Designing a minibinder for sarcosine oxidase subunit gamma

Target, sarcosine oxidase subunit gamma (possibly one domain of it): MSEPVSALGGAKTEALVTVEEMAPRGMIVLRGKLDDTAITGALEKVSGLAMPGQRGITVDGARRLAWMSPDEAMLILPRGDVSGAQADLTAALAGAHALVADLSDARASFRLSGEDAALREVLARLSPVDMHQTAFGPGMVRRTRLAQVAGAFWMPEVGVAELVTFRSVAQYAFDLLSVAARSPRVFA

Starting binder: GKYIFEVDFAVNGEKQPPEIVSIEVPDDVDDAEYIMEIAFKKAEKVLREKYGKNVKIDMMFFAKKV

Folding the sequences together gives this model.
Amino acid sequence: MSEPVSALGGAKTEALVTVEEMAPRGMIVLRGKLDDTAITGALEKVSGLAMPGQRGITVDGARRLAWMSPDEAMLILPRGDVSGAQADLTAALAGAHALVADLSDARASFRLSGEDAALREVLARLSPVDMHQTAFGPGMVRRTRLAQVAGAFWMPEVGVAELVTFRSVAQYAFDLLSVAARSPRVFA
Amino acid sequence: GKYIFEVDFAVNGEKQPPEIVSIEVPDDVDDAEYIMEIAFKKAEKVLREKYGKNVKIDMMFFAKKV
Repeated sequence: MSEPVSALGGAKTEALVTVEEMAPRGMIVLRGKLDDTAITGALEKVSGLAMPGQRGITVDGARRLAWMSPDEAMLILPRGDVSGAQADLTAALAGAHALVADLSDARASFRLSGEDAALREVLARLSPVDMHQTAFGPGMVRRTRLAQVAGAFWMPEVGVAELVTFRSVAQYAFDLLSVAARSPRVFA
Repeated sequence: GKYIFEVDFAVNGEKQPPEIVSIEVPDDVDDAEYIMEIAFKKAEKVLREKYGKNVKIDMMFFAKKV
């Protein structure tokens, strides 16, 4: 089996912020009701992370556990841990109304990094999310569209944002992120 | 709330002057995915009314806060 390959080979733009495609990582999506403690308990046990609240994300090291919707959670982890984590979740939820899917090869991930104010200005060009520090920051995830393509982003720490989208539109997403990173400030 | 978008676009592969598109959603709506869906649909409608319904339109959106 060949090594996993990112969609764009680690494409990078350095401007107001740095935009780069991240190396391949594992991604499991669980579909099931997130108010069911059997489901959230299984997610916490397998991930080692606390299940976040609505539109929240827990980050620790290489792992992220995100609340995506009332019936969808996303677990990001090192690629080598995916098959074990998927098996453990599937076993823990046998007989439950839940679907556990490995979407590692269906997604592309991007990192944006720089000074916090500049990063928030770049994100504000891409999405109507309120980028004020009291409205959005670490521990929070937001779903958006990059024009016509779906995406989600969060801040694992101050000065860093990560964004996921479909692998099939990775080049479009990278180009848009790059244009936003290069644009002069036009928003007050 | 009111949201303003700057749309850079091409019609049948030819760049055109940018368009400014605005939308308004109820004040209690803060779902960015939904807001962007409305903005895209509004922009597509505006551009097709201006350039024709059977043309190829390629666009990039940039938010421009009020």

Every structure and binding effect described here is a computed prediction, and none has been measured.

1. How does E37Y alter the way the binder recognises the target? Predicted recognition worsens sharply. E37, in the binder's helix, only grazes the target's R145, but with tyrosine there the complex cannot be modelled with confidence. Losing a negative charge near arginine, or adding a bulky ring, may be responsible. The starting binder remains the current lead.

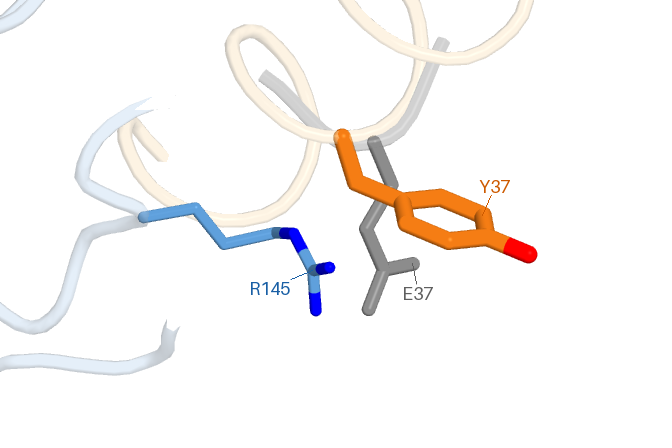
E37Y is overlaid on the earlier pose near R145, with the old side chain in gray, the new one in orange and target residues in blue. Dashes in these pictures mark polar contacts in a single prediction; the discussion ignores those that don't recur across predictions.

2. If P17E were the only difference from the current lead, would binding remain the same? Yes, predicted binding is about the same. Neither proline nor glutamate at this binder loop position keeps steady contact with the target. Elsewhere, binder A63 comes to touch target S127, with no clear benefit. The mutation is not kept.

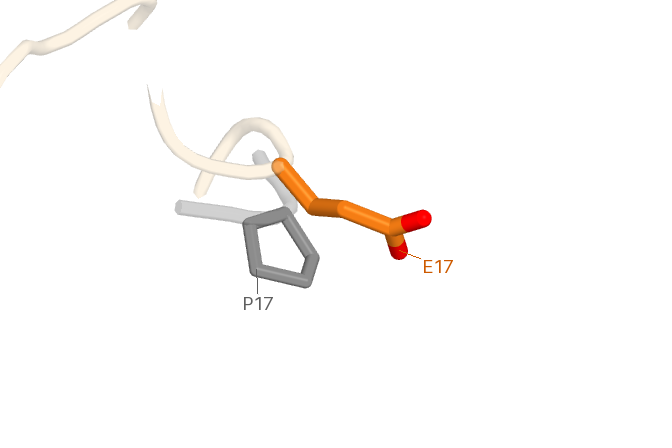
P17E is shown with no target residue close enough to draw.

3. For binding to the target, is the E37F variant an upgrade or a downgrade? A large predicted downgrade. As with tyrosine, no reliable pose emerges in place of the one where glutamate brushes target R145. Phenylalanine has no hydroxyl, so the likelier problem is what both mutations share: a large ring replacing an acid. E37 stays.

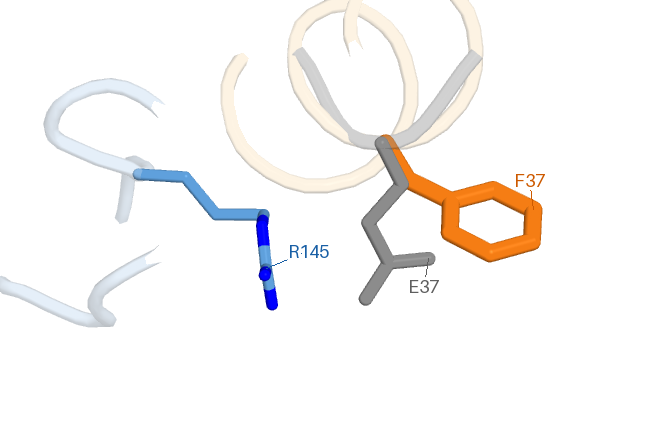
E37F is overlaid on the earlier pose beside target R145.

4. Does A10S strengthen or weaken the complex with the target? It is predicted to strengthen it. Position 10, in the binder's first strand, has no steady target contact as either alanine or serine. Binder F62 does gain a contact with target L126, so the effect may be indirect, but the contacts do not show how. A10S is carried into the current lead.

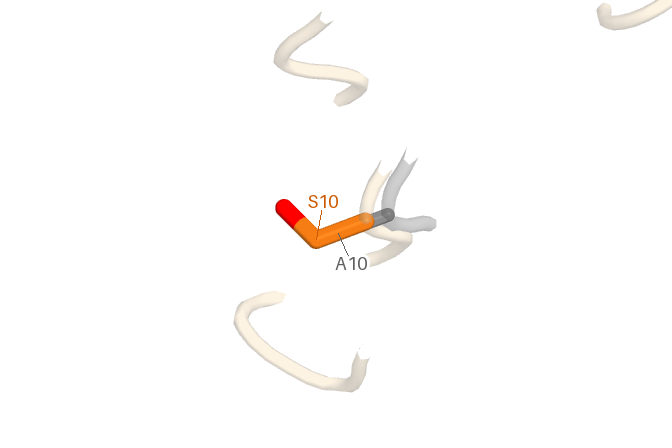
A10S is shown with no target residue near enough to appear.

5. Does E33D render the binder less effective at binding the target? Yes, far less effective in the prediction. E33, in the binder's helix, forms a salt bridge with target R143 and rests against T144, whereas the aspartate variant has no dependable pose. Aspartate keeps the charge but is one carbon shorter, which suggests that reach matters here. E33 is retained.

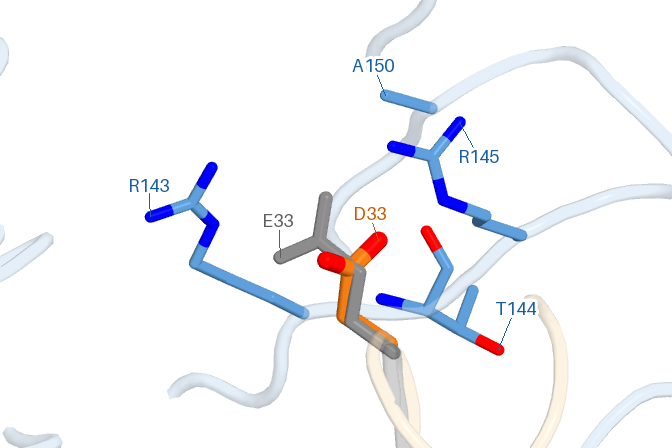
E33D is shown with target R143, T144, R145 and A150.

6. How does F62M alter the way the binder recognises the target? Modelled recognition worsens. F62, in the binder's third strand, lies against target R125 and the nonpolar L126, L176, V179 and A180. Methionine only skims R125 and A147, probably because a slim, flexible chain fills this patch less well than a ring. The pose moves, and although binder E37 gains a salt bridge with target R145, binder M59 loses its backbone hydrogen bond to target Y172 and binder M60 leaves target D175 and L176. F62 stays.

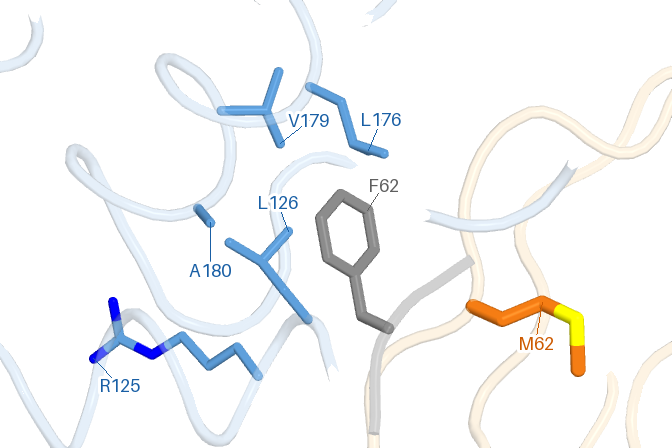
F62M is shown with target R125, L126, L176, V179 and A180.

7. If D8L were the only difference from the current lead, would binding remain the same? No, it is expected to increase. Aspartate at this position in the binder's first strand has no steady target contact, while leucine just reaches target V179. A nonpolar side chain plausibly suits that neighbour better than a charge, though the contact is light. D8L joins A10S in the current lead.

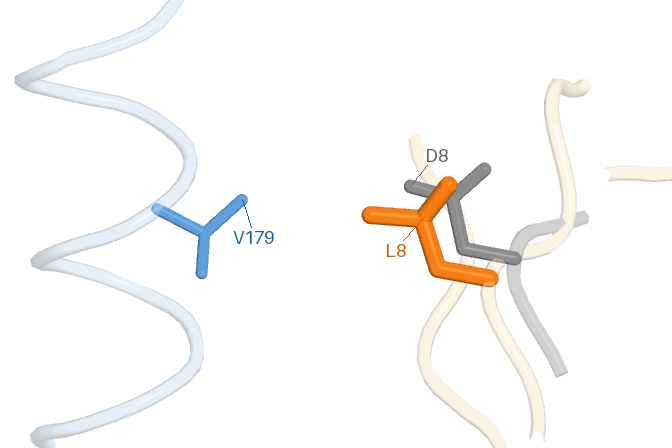
D8L is shown beside target V179.

8. For binding to the target, is the M36F variant an upgrade or a downgrade? A steep downgrade, by prediction. M36, in the binder's helix, nestles against target P128 and R145, and with phenylalanine the binder can no longer be placed reliably. Methionine can bend to fit a space that may be too tight for a rigid ring. M36 is kept.

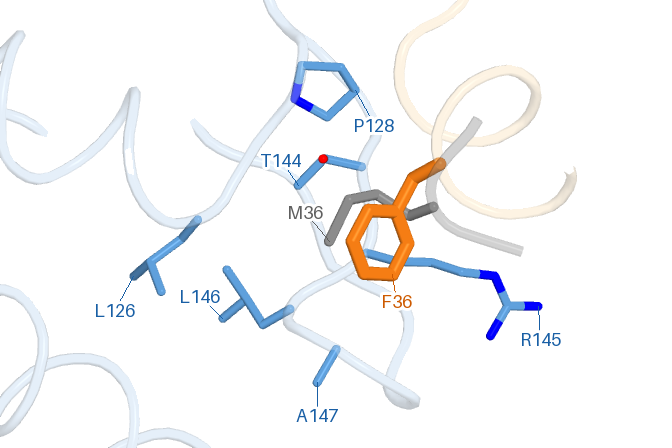
M36F is shown among target residues including P128, T144, R145 and A147.

9. Does F40W strengthen or weaken the complex with the target? It does neither to any clear degree in the prediction. Phenylalanine and tryptophan at this position in the binder's helix both lean on target Q148. The larger ring seems to find room but no additional partner, and the current lead keeps F40.

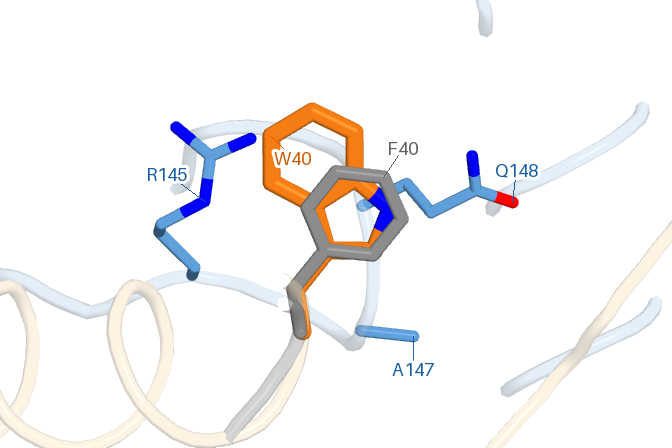
F40W is shown with target R145, A147 and Q148.

10. Does F61L render the binder less effective at binding the target? No, it is predicted to be about equally effective. F61, in the binder's third strand, touches target A147, while leucine meets R125 in a shifted pose. The backbone hydrogen bond to target Y172 passes from binder M59 to D58. Binder I20 and F40 pick up target F187 and A147 respectively, while binder A32 and M60 lose target T144 and Y172. These exchanges may roughly cancel, and F61 stays.

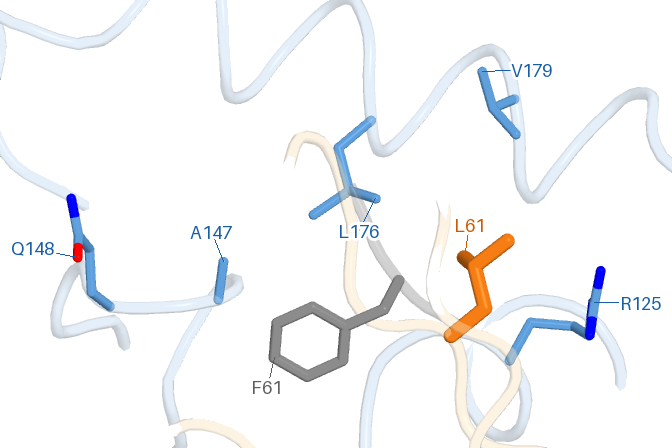
F61L is shown with target R125, A147, Q148, L176 and V179.

11. How does L8V alter the way the binder recognises the target? Predicted recognition worsens. Leucine's light touch on target V179 disappears with the shorter valine. Binder F62 also loses target L126, though binder F40 gains target A147. Since neither aspartate nor valine holds a contact here, the position seems to need length as well as nonpolar character. L8 remains.

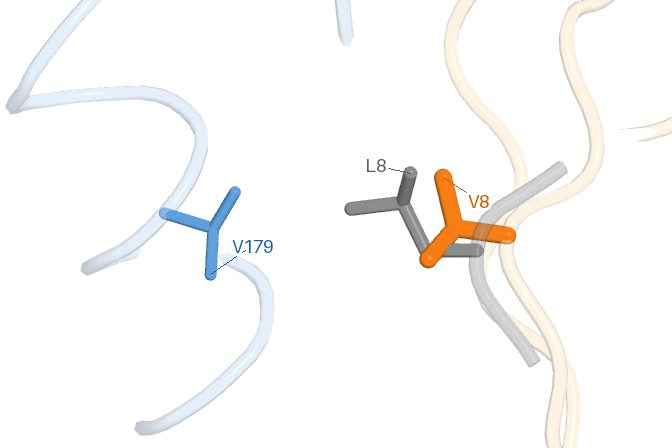
L8V is shown near target V179.

12. If A32N were the only difference from the current lead, would binding remain the same? No, it is predicted to fall sharply. A32, in the binder's helix, sits against target P128 and T144. Asparagine keeps those contacts and adds a hydrogen bond to the backbone of target R143, but the pose shifts and binder K65 loses target F187. The contacts do not fully explain so large a drop, although a bigger polar group may be awkward to bury here. A32 is retained.

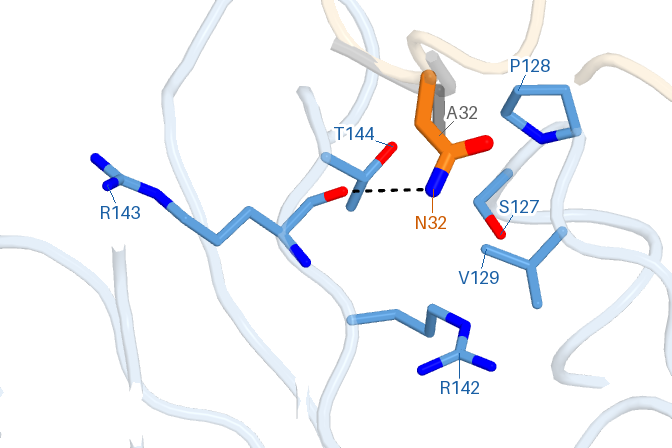
A32N is shown among target residues including P128, R143 and T144.

13. For binding to the target, is the A63V variant an upgrade or a downgrade? A predicted upgrade. A63, in the binder's third strand, touches target R125 and shares a backbone hydrogen bond with it, whereas valine merely brushes F187. The pose shifts so that binder D58 replaces M59 in bonding to target Y172, M59 meets target D175, and binder F40 reaches target A147. Binder A32 and M60 give up target T144 and Y172 respectively.

The strand appears to slide by one residue, with F61 taking over the nonpolar patch from F62. Valine's preference for strands may support this arrangement, but F61L makes some of the same exchanges without a gain, so the cause is uncertain. A63V enters the current lead.

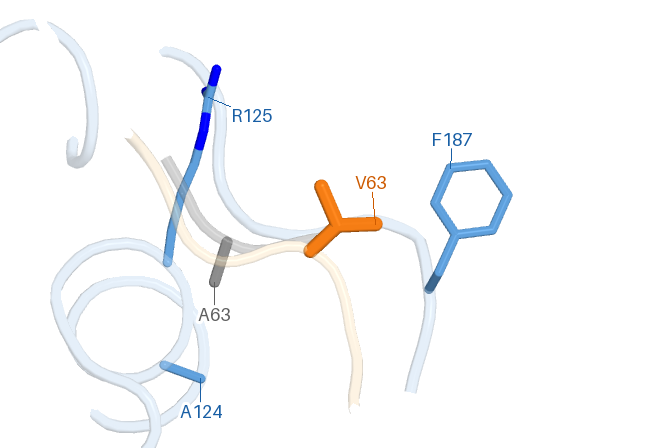
A63V is shown with target A124, R125 and F187.

14. Does F61Y strengthen or weaken the complex with the target? It weakens the modelled complex. Binder F61 now lies against target R125, L176, V179 and A180, and tyrosine keeps only R125. Binder M59 also loses target V179, and a new salt bridge from binder E33 to target R145 does not make up the difference. The hydroxyl is probably ill suited to this nonpolar patch, so F61 stays.

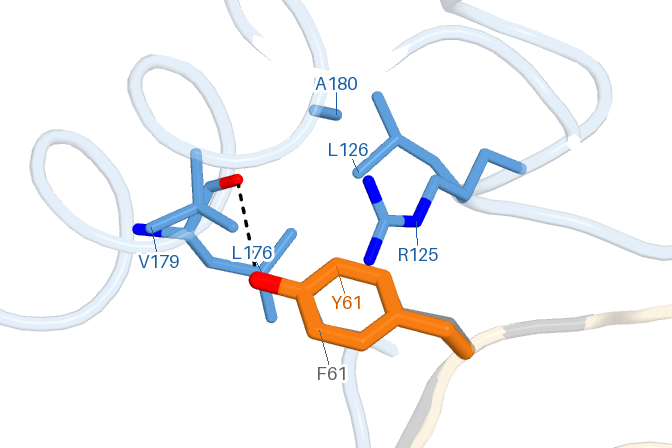
F61Y is shown with target R125, L126, L176, V179 and A180.

15. Does V63P render the binder less effective at binding the target? Yes, it is expected to be less effective. Valine only grazes target F187, while proline presses against R125, L126 and S127. The pose shifts, returning the hydrogen bond with target Y172 from binder D58 to M59 and bringing binder M60 against target Y172 and D175. However, binder D30 loses its salt bridge with target R55, and binder F40 leaves target A147. Proline lacks a backbone NH and fits strands poorly, which may undo the arrangement seen with valine. V63 is kept.

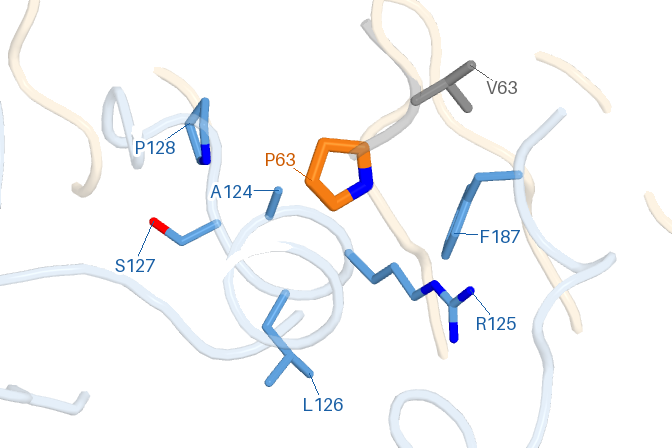
V63P is shown among target residues including R125, L126, S127 and F187.

The best design overall combines D8L, A10S and A63V, and its confidently modelled complex is predicted to be far better than the starting one.

Final binder: GKYIFEVLFSVNGEKQPPEIVSIEVPDDVDDAEYIMEIAFKKAEKVLREKYGKNVKIDMMFFVKKV

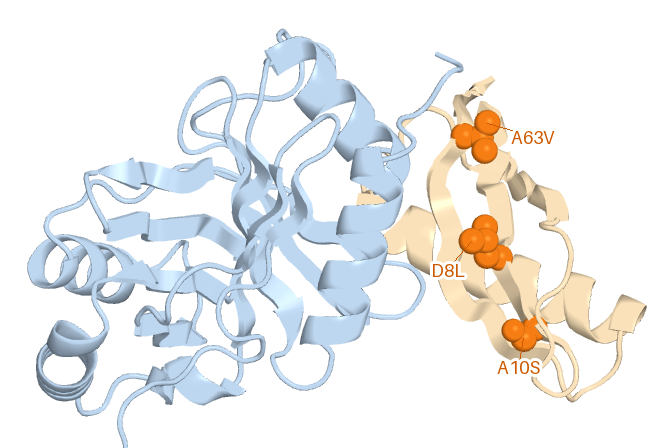
The whole final complex is shown with the target in pale blue, the binder in pale orange and the mutated side chains as orange spheres.

What does this target want from a binder? The predictions favor a helix that fits closely around target P128 and R143 to R145. That means a small residue at binder position 32, a full-length glutamate at 33 to pair with target R143, flexible methionine at 36, and glutamate over an aromatic ring at 37. Binder Y3 and I35 also cover target P128, and binder D30 and E6 form salt bridges with target R55 and R125 respectively. Binder F40 meets target A147 and Q148, where tryptophan offers no clear gain.

Along the binder's third strand, the predictions favor nonpolar side chains facing target L176, V179 and A180, supplied in the final pose by M59 and F61. Hydrogen bonds hold the strand on either side, from binder D58 to target Y172 and between the backbones of binder F62 and target R125. Valine at 63, leucine at 8 and serine at 10 are favored despite little or no direct contact.

The mutations to avoid, on these predictions, are the tested rings at binder positions 36 and 37, a shorter side chain at 8 or 33, asparagine at 32, tyrosine at 61, proline at 63 and, at least in the earlier pose, methionine at 62. As A32N and V63P suggest, a new local contact may not be worth a disturbance to the rest of the interface.